# Substitutions in a minibinder against UPF0102 protein HMPREF3189_00862

The target was the UPF0102 protein HMPREF3189_00862 from Bacillota.

Target sequence: MRNKKNLGDLGEELAAKFLEEKGYQILYRNFLGRGFELDIIAKKDDLICICEVKTRKSYSYGRAIEAIDTYKINSIIYGSQVFLNKFNLYNFQIRYDVIEVYPIEKKINHIENAFDLG

Starting binder sequence: QPPSSRDTGMTVDLDGGPFQVVLDKESIYAAYKARRARKVKYLTKKGASKEEIAAAVAYIKRNYERQLARN

The two are predicted to dock like this:
């Protein structure tokens, strides 16, 4: 039987716990639709945070030298609109974050406002 | 002996033991640059004025600076 849990799944679990420790309520994980996947959707006060999780094997290899992929950004933005409409979440501020997790080095980095509409 | 001024991080208690919360300035700066460039491109395509673009850039820069200021 294949093990379906991988490094990315572990990273998402750690990121969700990290957000909870920071006072966020996790609304949804792995929200899937045509052409998108939202890793973690969390809420704090009037803010909904759409969090993309990047799990990296090593801090020295995983440092963000590369620009965030525009196709991925557009996918996340579209998926967030689908989510908000499906659950009738009106009058919230929306923030798009990236959480980088380094399980071996036991480090976590939270990049707030990693991208936005446009 | 006084505490080291190099105490640079919080820890959070996550599954598998404590994780150090880091402020990875290189990753944060890279994200800021990408966000700024994308916004300028988008607004230019939409015919925004120089003033509108400058305001958007200033807002993005303020977000970045505020994140760096939190420890």
């Amino acid at each position: 039987m294949r093990n379906k849990k991988n490094l990315g799944d572990l990273g998402e679990e750690l990121a969700a716990k990290f957000l909870e420790e920071k006072g966020y309520q996790i609304l949804y994980r792995n929200f899937l639709g045509r052409g998108f996947e939202l890793d973690i959707i969390a809420k704090k006060d009037d803010l909904i945070c759409i969090c993309e999780v990047k799990t990296r094997k090593s801090y020295s290899y995983g440092r963000a030298i590369e620009a965030i992929d525009t196709y991925k950004i557009n996918s996340i933005i579209y998926g967030s609109q689908v989510f908000l409409n499906k659950f009738n979440l009106y009058n919230f501020q929306i923030r798009y974050d990236v959480i980088e997790v380094y399980p071996i080095e036991k480090k976590i980095n939270h990049i707030e406002n990693a991208f936005d509409l446009g | 002996q006084p505490p080291s001024s190099r105490d640079t991080g919080m820890t959070v208690d996550l599954d598998g033991g404590p994780f150090q919360v880091v402020l990875d300035k290189e990753s944060i700066y890279a994200a800021y640059k990408a966000r700024r460039a994308r916004k300028v491109k988008y607004l230019t395509k939409k015919g925004a004025s120089k003033e509108e673009i400058a305001a958007a850039v200033a807002y993005i820069k303020r977000n970045y600076e505020r994140q760096l200021a939190r420890n």

All structures and binding effects here were computed, not measured, and would need experimental confirmation.

## L23R/R38K

In the starting binder, the first baseline, L23 grazed target N109 and R38 lay against target I73. The predicted verdict on L23R/R38K was an impaired binder, and the baseline stood. Both new residues kept those contacts, but binder Q67 lost a hydrogen bond to the target H110 backbone. Lysine may have been a poor stand-in for arginine's broader charged group, although neither substitution was isolated.

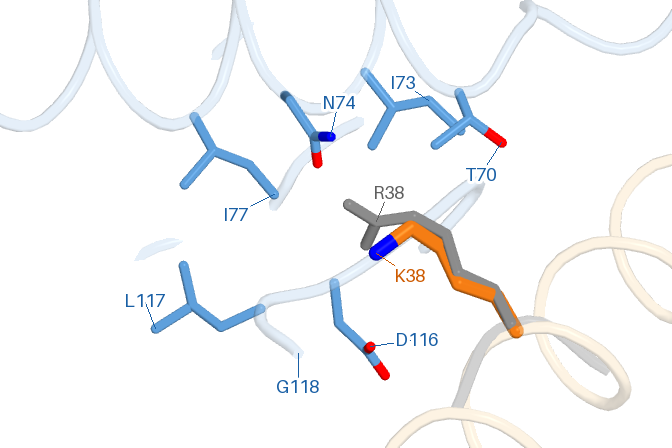
R38K near target I73 and D116, with the old side chain gray, the new one orange and target residues blue. These views use one predicted model apiece and draw its polar contacts as dashes; the discussion ignores those that don't recur across predictions.

## F19Y

Binder F19, on strand 3, sat among target L14, P103, K106, K107 and I108. The bottom line on F19Y was improved predicted binding, and it became the baseline. Tyrosine kept the same neighbors, so the contacts did not explain the gain. Its hydroxyl may suit a hydrophobic site edged by lysines.

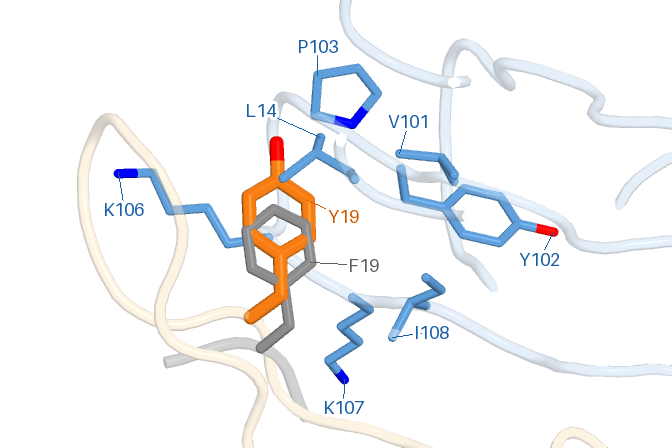
F19Y among target L14, P103, K106, K107 and I108.

## Y19T/D24S

Binder Y19 occupied that same site, while D24 made a salt bridge to target R63 and a backbone hydrogen bond to target N109. With Y19T/D24S in place, the binder was predicted to hold the target far more loosely, and the variant was dropped. No reliable bound arrangement emerged. Losing the ring, the charge or both could have been responsible.

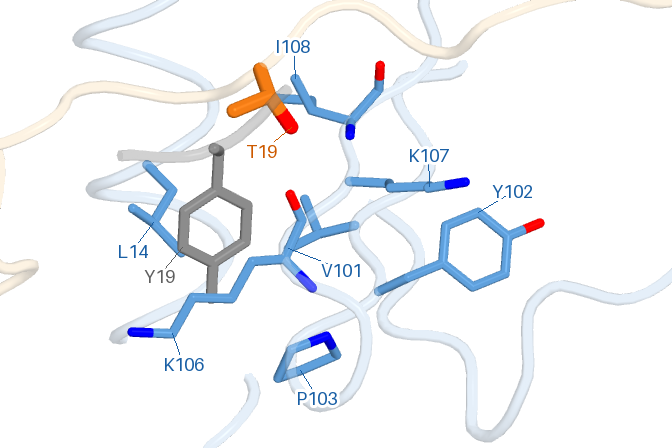
Y19T laid onto the baseline pose, near target L14, P103 and K106.

## Y19R

Y19R replaced only the binder ring between target L14, P103 and K106. The computed binding verdict was strongly unfavorable, so tyrosine stayed. The variant could not be placed with confidence. Arginine probably filled the site poorly while bringing positive charge near target K106 and K107.

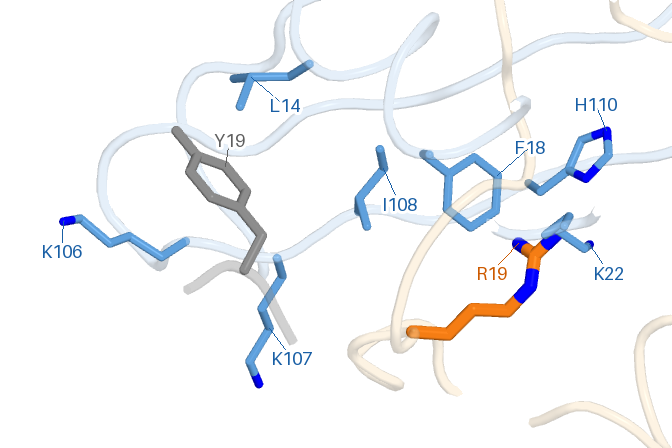
Y19R laid onto the baseline pose, near target L14, F18 and I108.

## S5V/R70N

Binder S5, on strand 1, only brushed target Y59, and loop residue R70 formed a salt bridge with target E112. In predicted binding, S5V/R70N outperformed the baseline and replaced it. Binder V5 and P2 now rested on target Y59, while N70 had no lasting contact. Valine favors strands and offers an aromatic ring a nonpolar partner, which plausibly helped, though this pair alone could not assign credit.

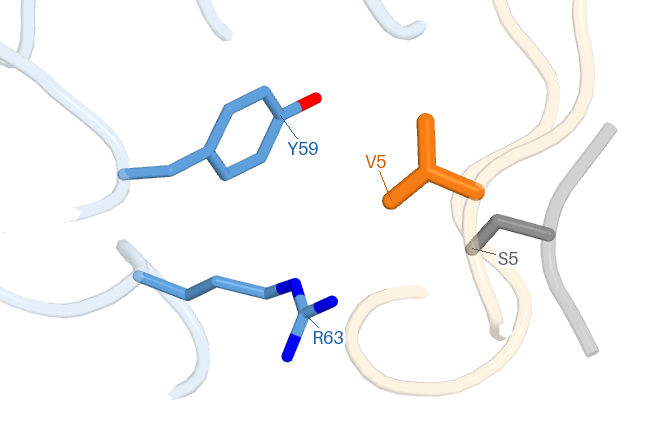
S5V beside target Y59 and R63.

## V12L/V21A/L23Y/R38V

Binder V12, on strand 2, touched target K17 and F18, and binder V21 touched target F18 and I108. Binder L23 skimmed target N109, and binder R38 met target I73. The modelled interaction of V12L/V21A/L23Y/R38V lost much strength against the baseline, which was retained.

Binder L12 kept only target F18, A21 scarcely reached its former partners, Y23 stayed peripheral, and V38 met target T70 and I73. Poorer hydrophobic packing around target F18 was one plausible cause among several.

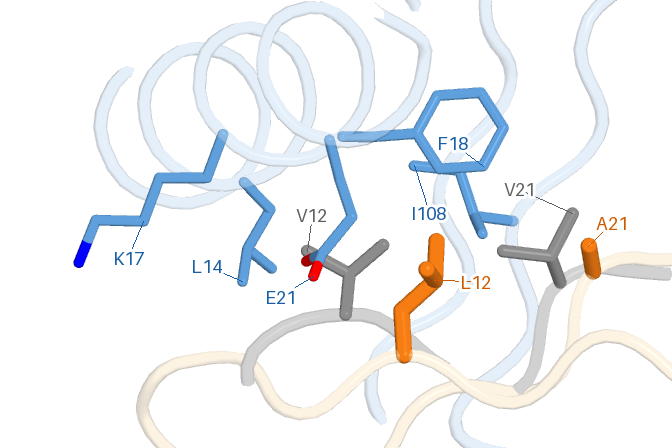
V12L and V21A near target K17, F18 and I108.

## V12A

V12A trimmed the binder side chain lying against target K17 and F18. The predicted verdict was a severely impaired binder, and valine was kept. Alanine made only glancing contact with target E21, and binder M10 also left target F18. A methyl group was probably too small to cover this patch.

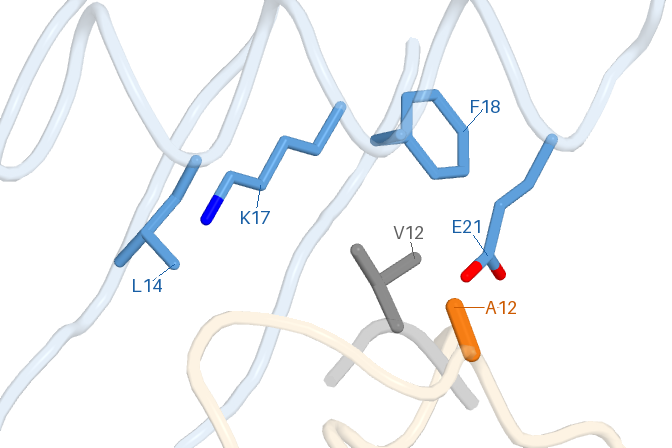
V12A near target K17, F18 and E21.

## G17E/Q20E/L23Q/S27P

Binder G17 and L23 grazed target K106 and N109, respectively. Binder Q20 paired its backbone with target K106 and I108, and binder S27 hydrogen-bonded to target E100. The bottom line on G17E/Q20E/L23Q/S27P was much poorer predicted binding, and none was kept.

Binder E20 preserved the pairing and added a salt bridge to target K107, while E17 and Q23 remained marginal. Binder P27 traded the hydrogen bond for packing against target I65 and I111. Proline may have strained helix 1, or losing glycine may have restricted the strand 3 backbone.

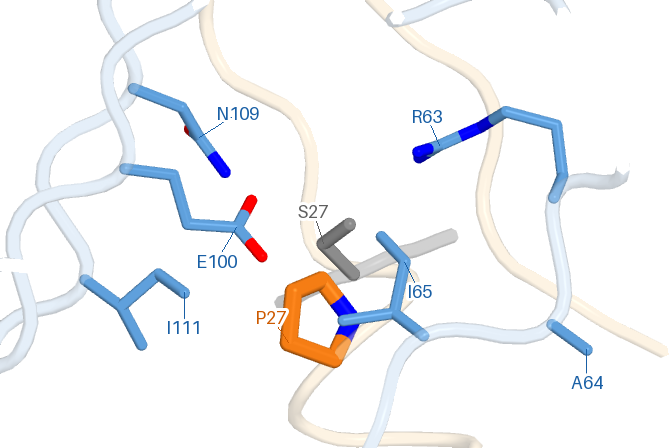
S27P near target I65, E100 and I111.

## Y19A

In the baseline, binder Y19 contacted target L14, V101, P103, K106 and K107. Once Y19A was introduced, the binder was expected to bind far more loosely, and the baseline stood. No dependable pose was found. Because alanine added no charge, the result suggested that the ring itself anchored the interface.

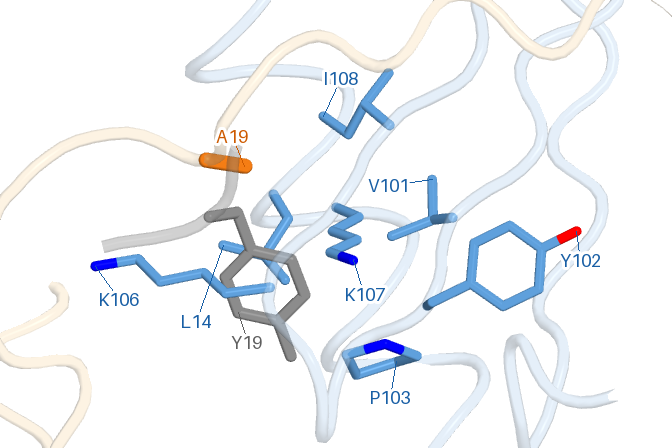
Y19A among target L14, V101, P103 and K106.

## R38L/I60Q

Binder R38, on helix 1, lay against target I73, whereas I60, on helix 2, had no regular target partner. For R38L/I60Q, the computed binding verdict was strongly unfavorable, and both were discarded. Binder L38 hardly reached target T70 and I73. Binder Q60 hydrogen-bonded to target D116, but binder R35 and K39 lost their salt bridges to it. A neutral hydrogen bond was probably a poor exchange for those charge pairs.

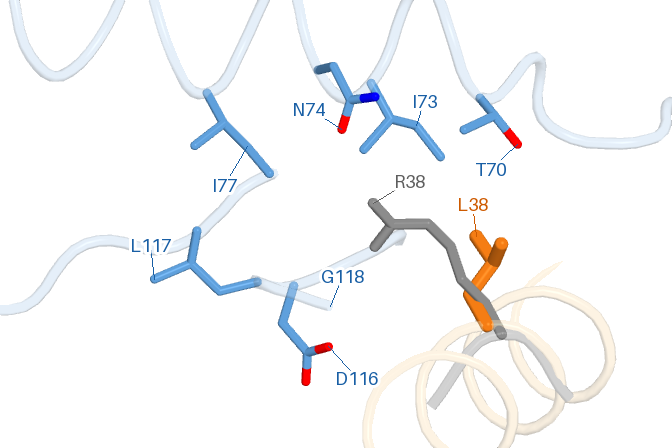
R38L near target T70, I73 and D116.

## N70R

N70R returned arginine to a binder loop position where asparagine had no stable target contact. The variant's predicted binding roughly paralleled the baseline, which kept N70. Arginine lay against target E112 and restored the salt bridge, perhaps too exposed to water to add much. This pointed to S5V as the source of the earlier gain.

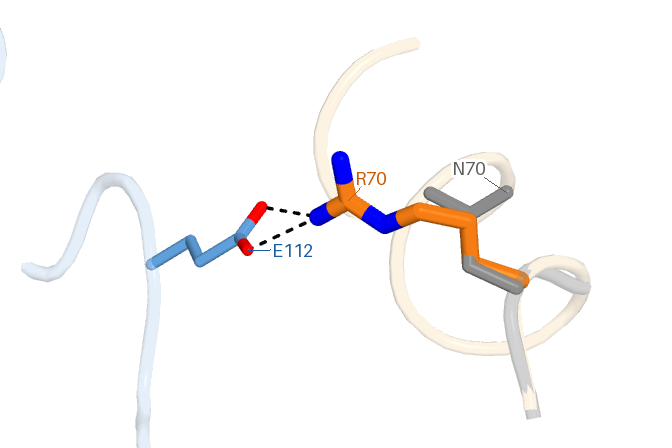
N70R beside target E112.

## L23M

Binder L23, on strand 3, had only fleeting contact with target N109. The modelled interaction of L23M kept about the strength of the baseline, and leucine stayed. Methionine made the same faint contact, suggesting that either nonpolar side chain served at this peripheral position.

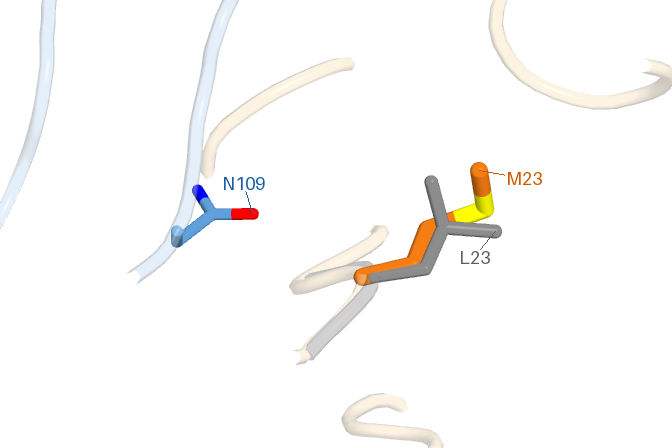
L23M beside target N109.

## A31S/R35K

On helix 1, binder A31 touched target I111, while binder R35 lay along target N113, F115 and D116, forming a salt bridge with the last. The predicted verdict on A31S/R35K was an impaired binder, and it was set aside. Binder S31 still met target I111 and binder K35 kept the salt bridge, but binder N63 and Q67 lost contacts with target N113 and E112. A hydroxyl beside isoleucine, or lysine's smaller charged group, may have been the cost.

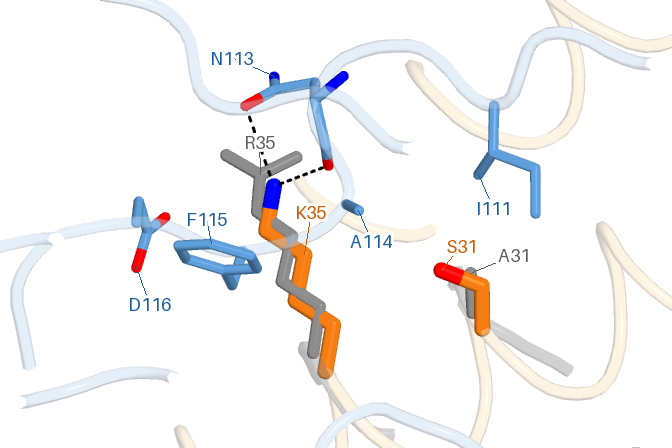
A31S and R35K near target I111, N113, F115 and D116.

## M10L/P18T/Q67N/N70R

Binder M10 rested on target F18, E21 and K22, and binder P18 brushed target K106. Binder Q67 hydrogen-bonded to the backbone of target H110 and E112, while binder N70 had no steady partner. The bottom line on M10L/P18T/Q67N/N70R was improved predicted binding, and all four entered the baseline.

Binder L10 withdrew from the target, T18 stayed marginal, and N67 kept the bond to target E112. Binder R70 paired with target E112 and took over the target H110 backbone bond, despite lying near the like charge of target K22. The shorter N67 may have made room for arginine, which had made little difference alone, but no single substitution could be credited.

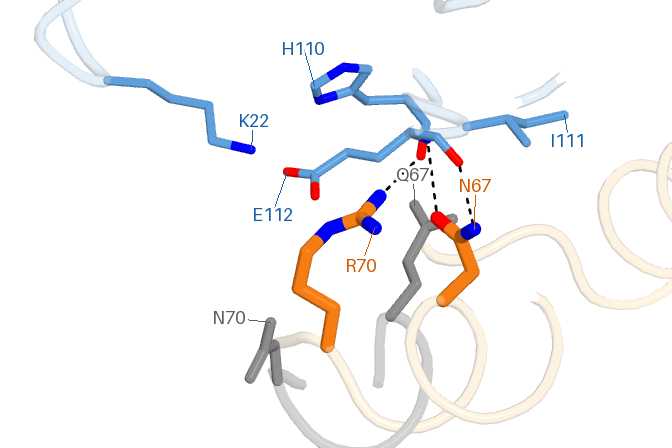
Q67N and N70R near target K22, H110 and E112.

## A30K/Y59R

Binder A30 skimmed target I65 and A67, and binder Y59 hydrogen-bonded to target N113. With A30K/Y59R, the binder was predicted to bind about as before, so the baseline was unchanged. Binder K30 settled against target I65, while R59 had no persistent contact. The gain and loss may have offset each other, or both may have been minor.

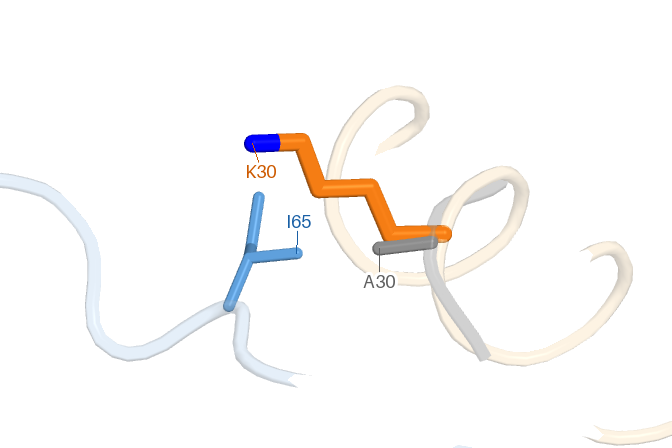
A30K beside target I65.

## V12R

Binder V12 now nestled against target L14, K17 and F18. For V12R, the computed binding verdict was strongly unfavorable, and valine remained. Arginine formed a salt bridge with target E21 but gave up that packing. As with alanine, the likely problem was losing a compact nonpolar fit against the target helix.

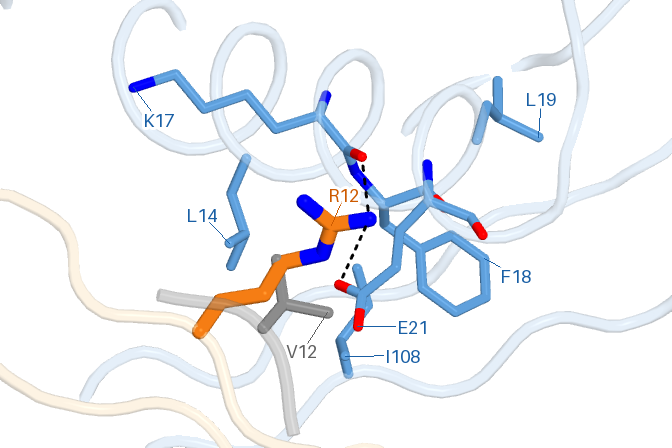
V12R near target L14, K17, F18 and E21.

## D7Q/V12R

Binder D7, on strand 1, formed a salt bridge with target K107, and binder V12 covered target L14, K17 and F18. In predicted binding, D7Q/V12R underperformed the baseline and was not kept. Binder Q7 lost steady contact, and R12 only grazed the target helix, so lost packing again seemed likely to matter. The setback was smaller than with V12R alone, possibly because binder T11 and D13 gained polar contacts with target E21 and K106.

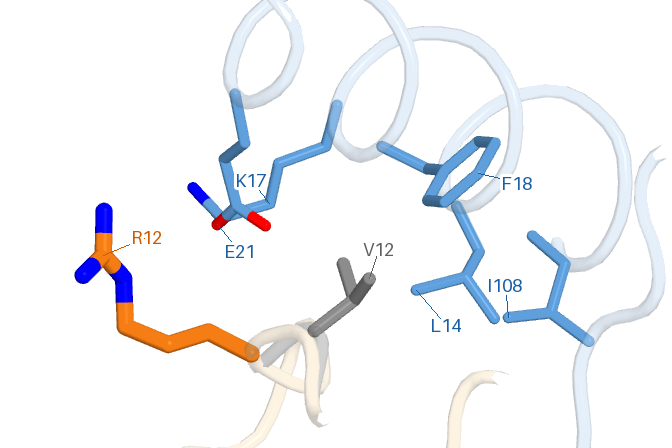
V12R in the D7Q/V12R variant, near target L14, K17, F18 and E21.

## The final design and what the target wants

The best design carried S5V/M10L/P18T/F19Y/Q67N relative to the start, with binder position 70 back at arginine. Its predicted binding was far better than that of the start, and its interface was modelled with confidence.

Final binder sequence: QPPSVRDTGLTVDLDGGTYQVVLDKESIYAAYKARRARKVKYLTKKGASKEEIAAAVAYIKRNYERNLARN

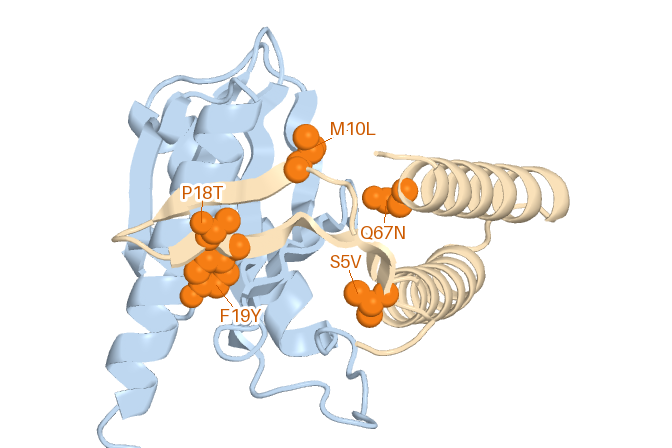
The final complex, with the target pale blue, the binder pale orange and side chains that differ from the start as orange spheres.

The predictions favored a binder strand whose Q20 and V22 backbones paired with target K106 and I108, anchored by an aromatic residue at binder position 19, preferably tyrosine. They also favored compact nonpolar side chains: binder V12 against target L14, K17 and F18, binder V5 on target Y59, and probably binder V21 by target F18 and I108.

On the helices, the evidence came from combined substitutions. The preferred designs kept binder S27 by target E100, binder A31 on target I111, and the positive binder residues R35, R38 and K39 around target D116. The best also placed binder N67 and R70 at target E112.

The predictions argued against small or positively charged replacements at binder positions 12 and 19 and, less certainly, against proline at 27 or aliphatic residues at 38. Above all, they favored preserving close nonpolar packing over trading it for a new salt bridge.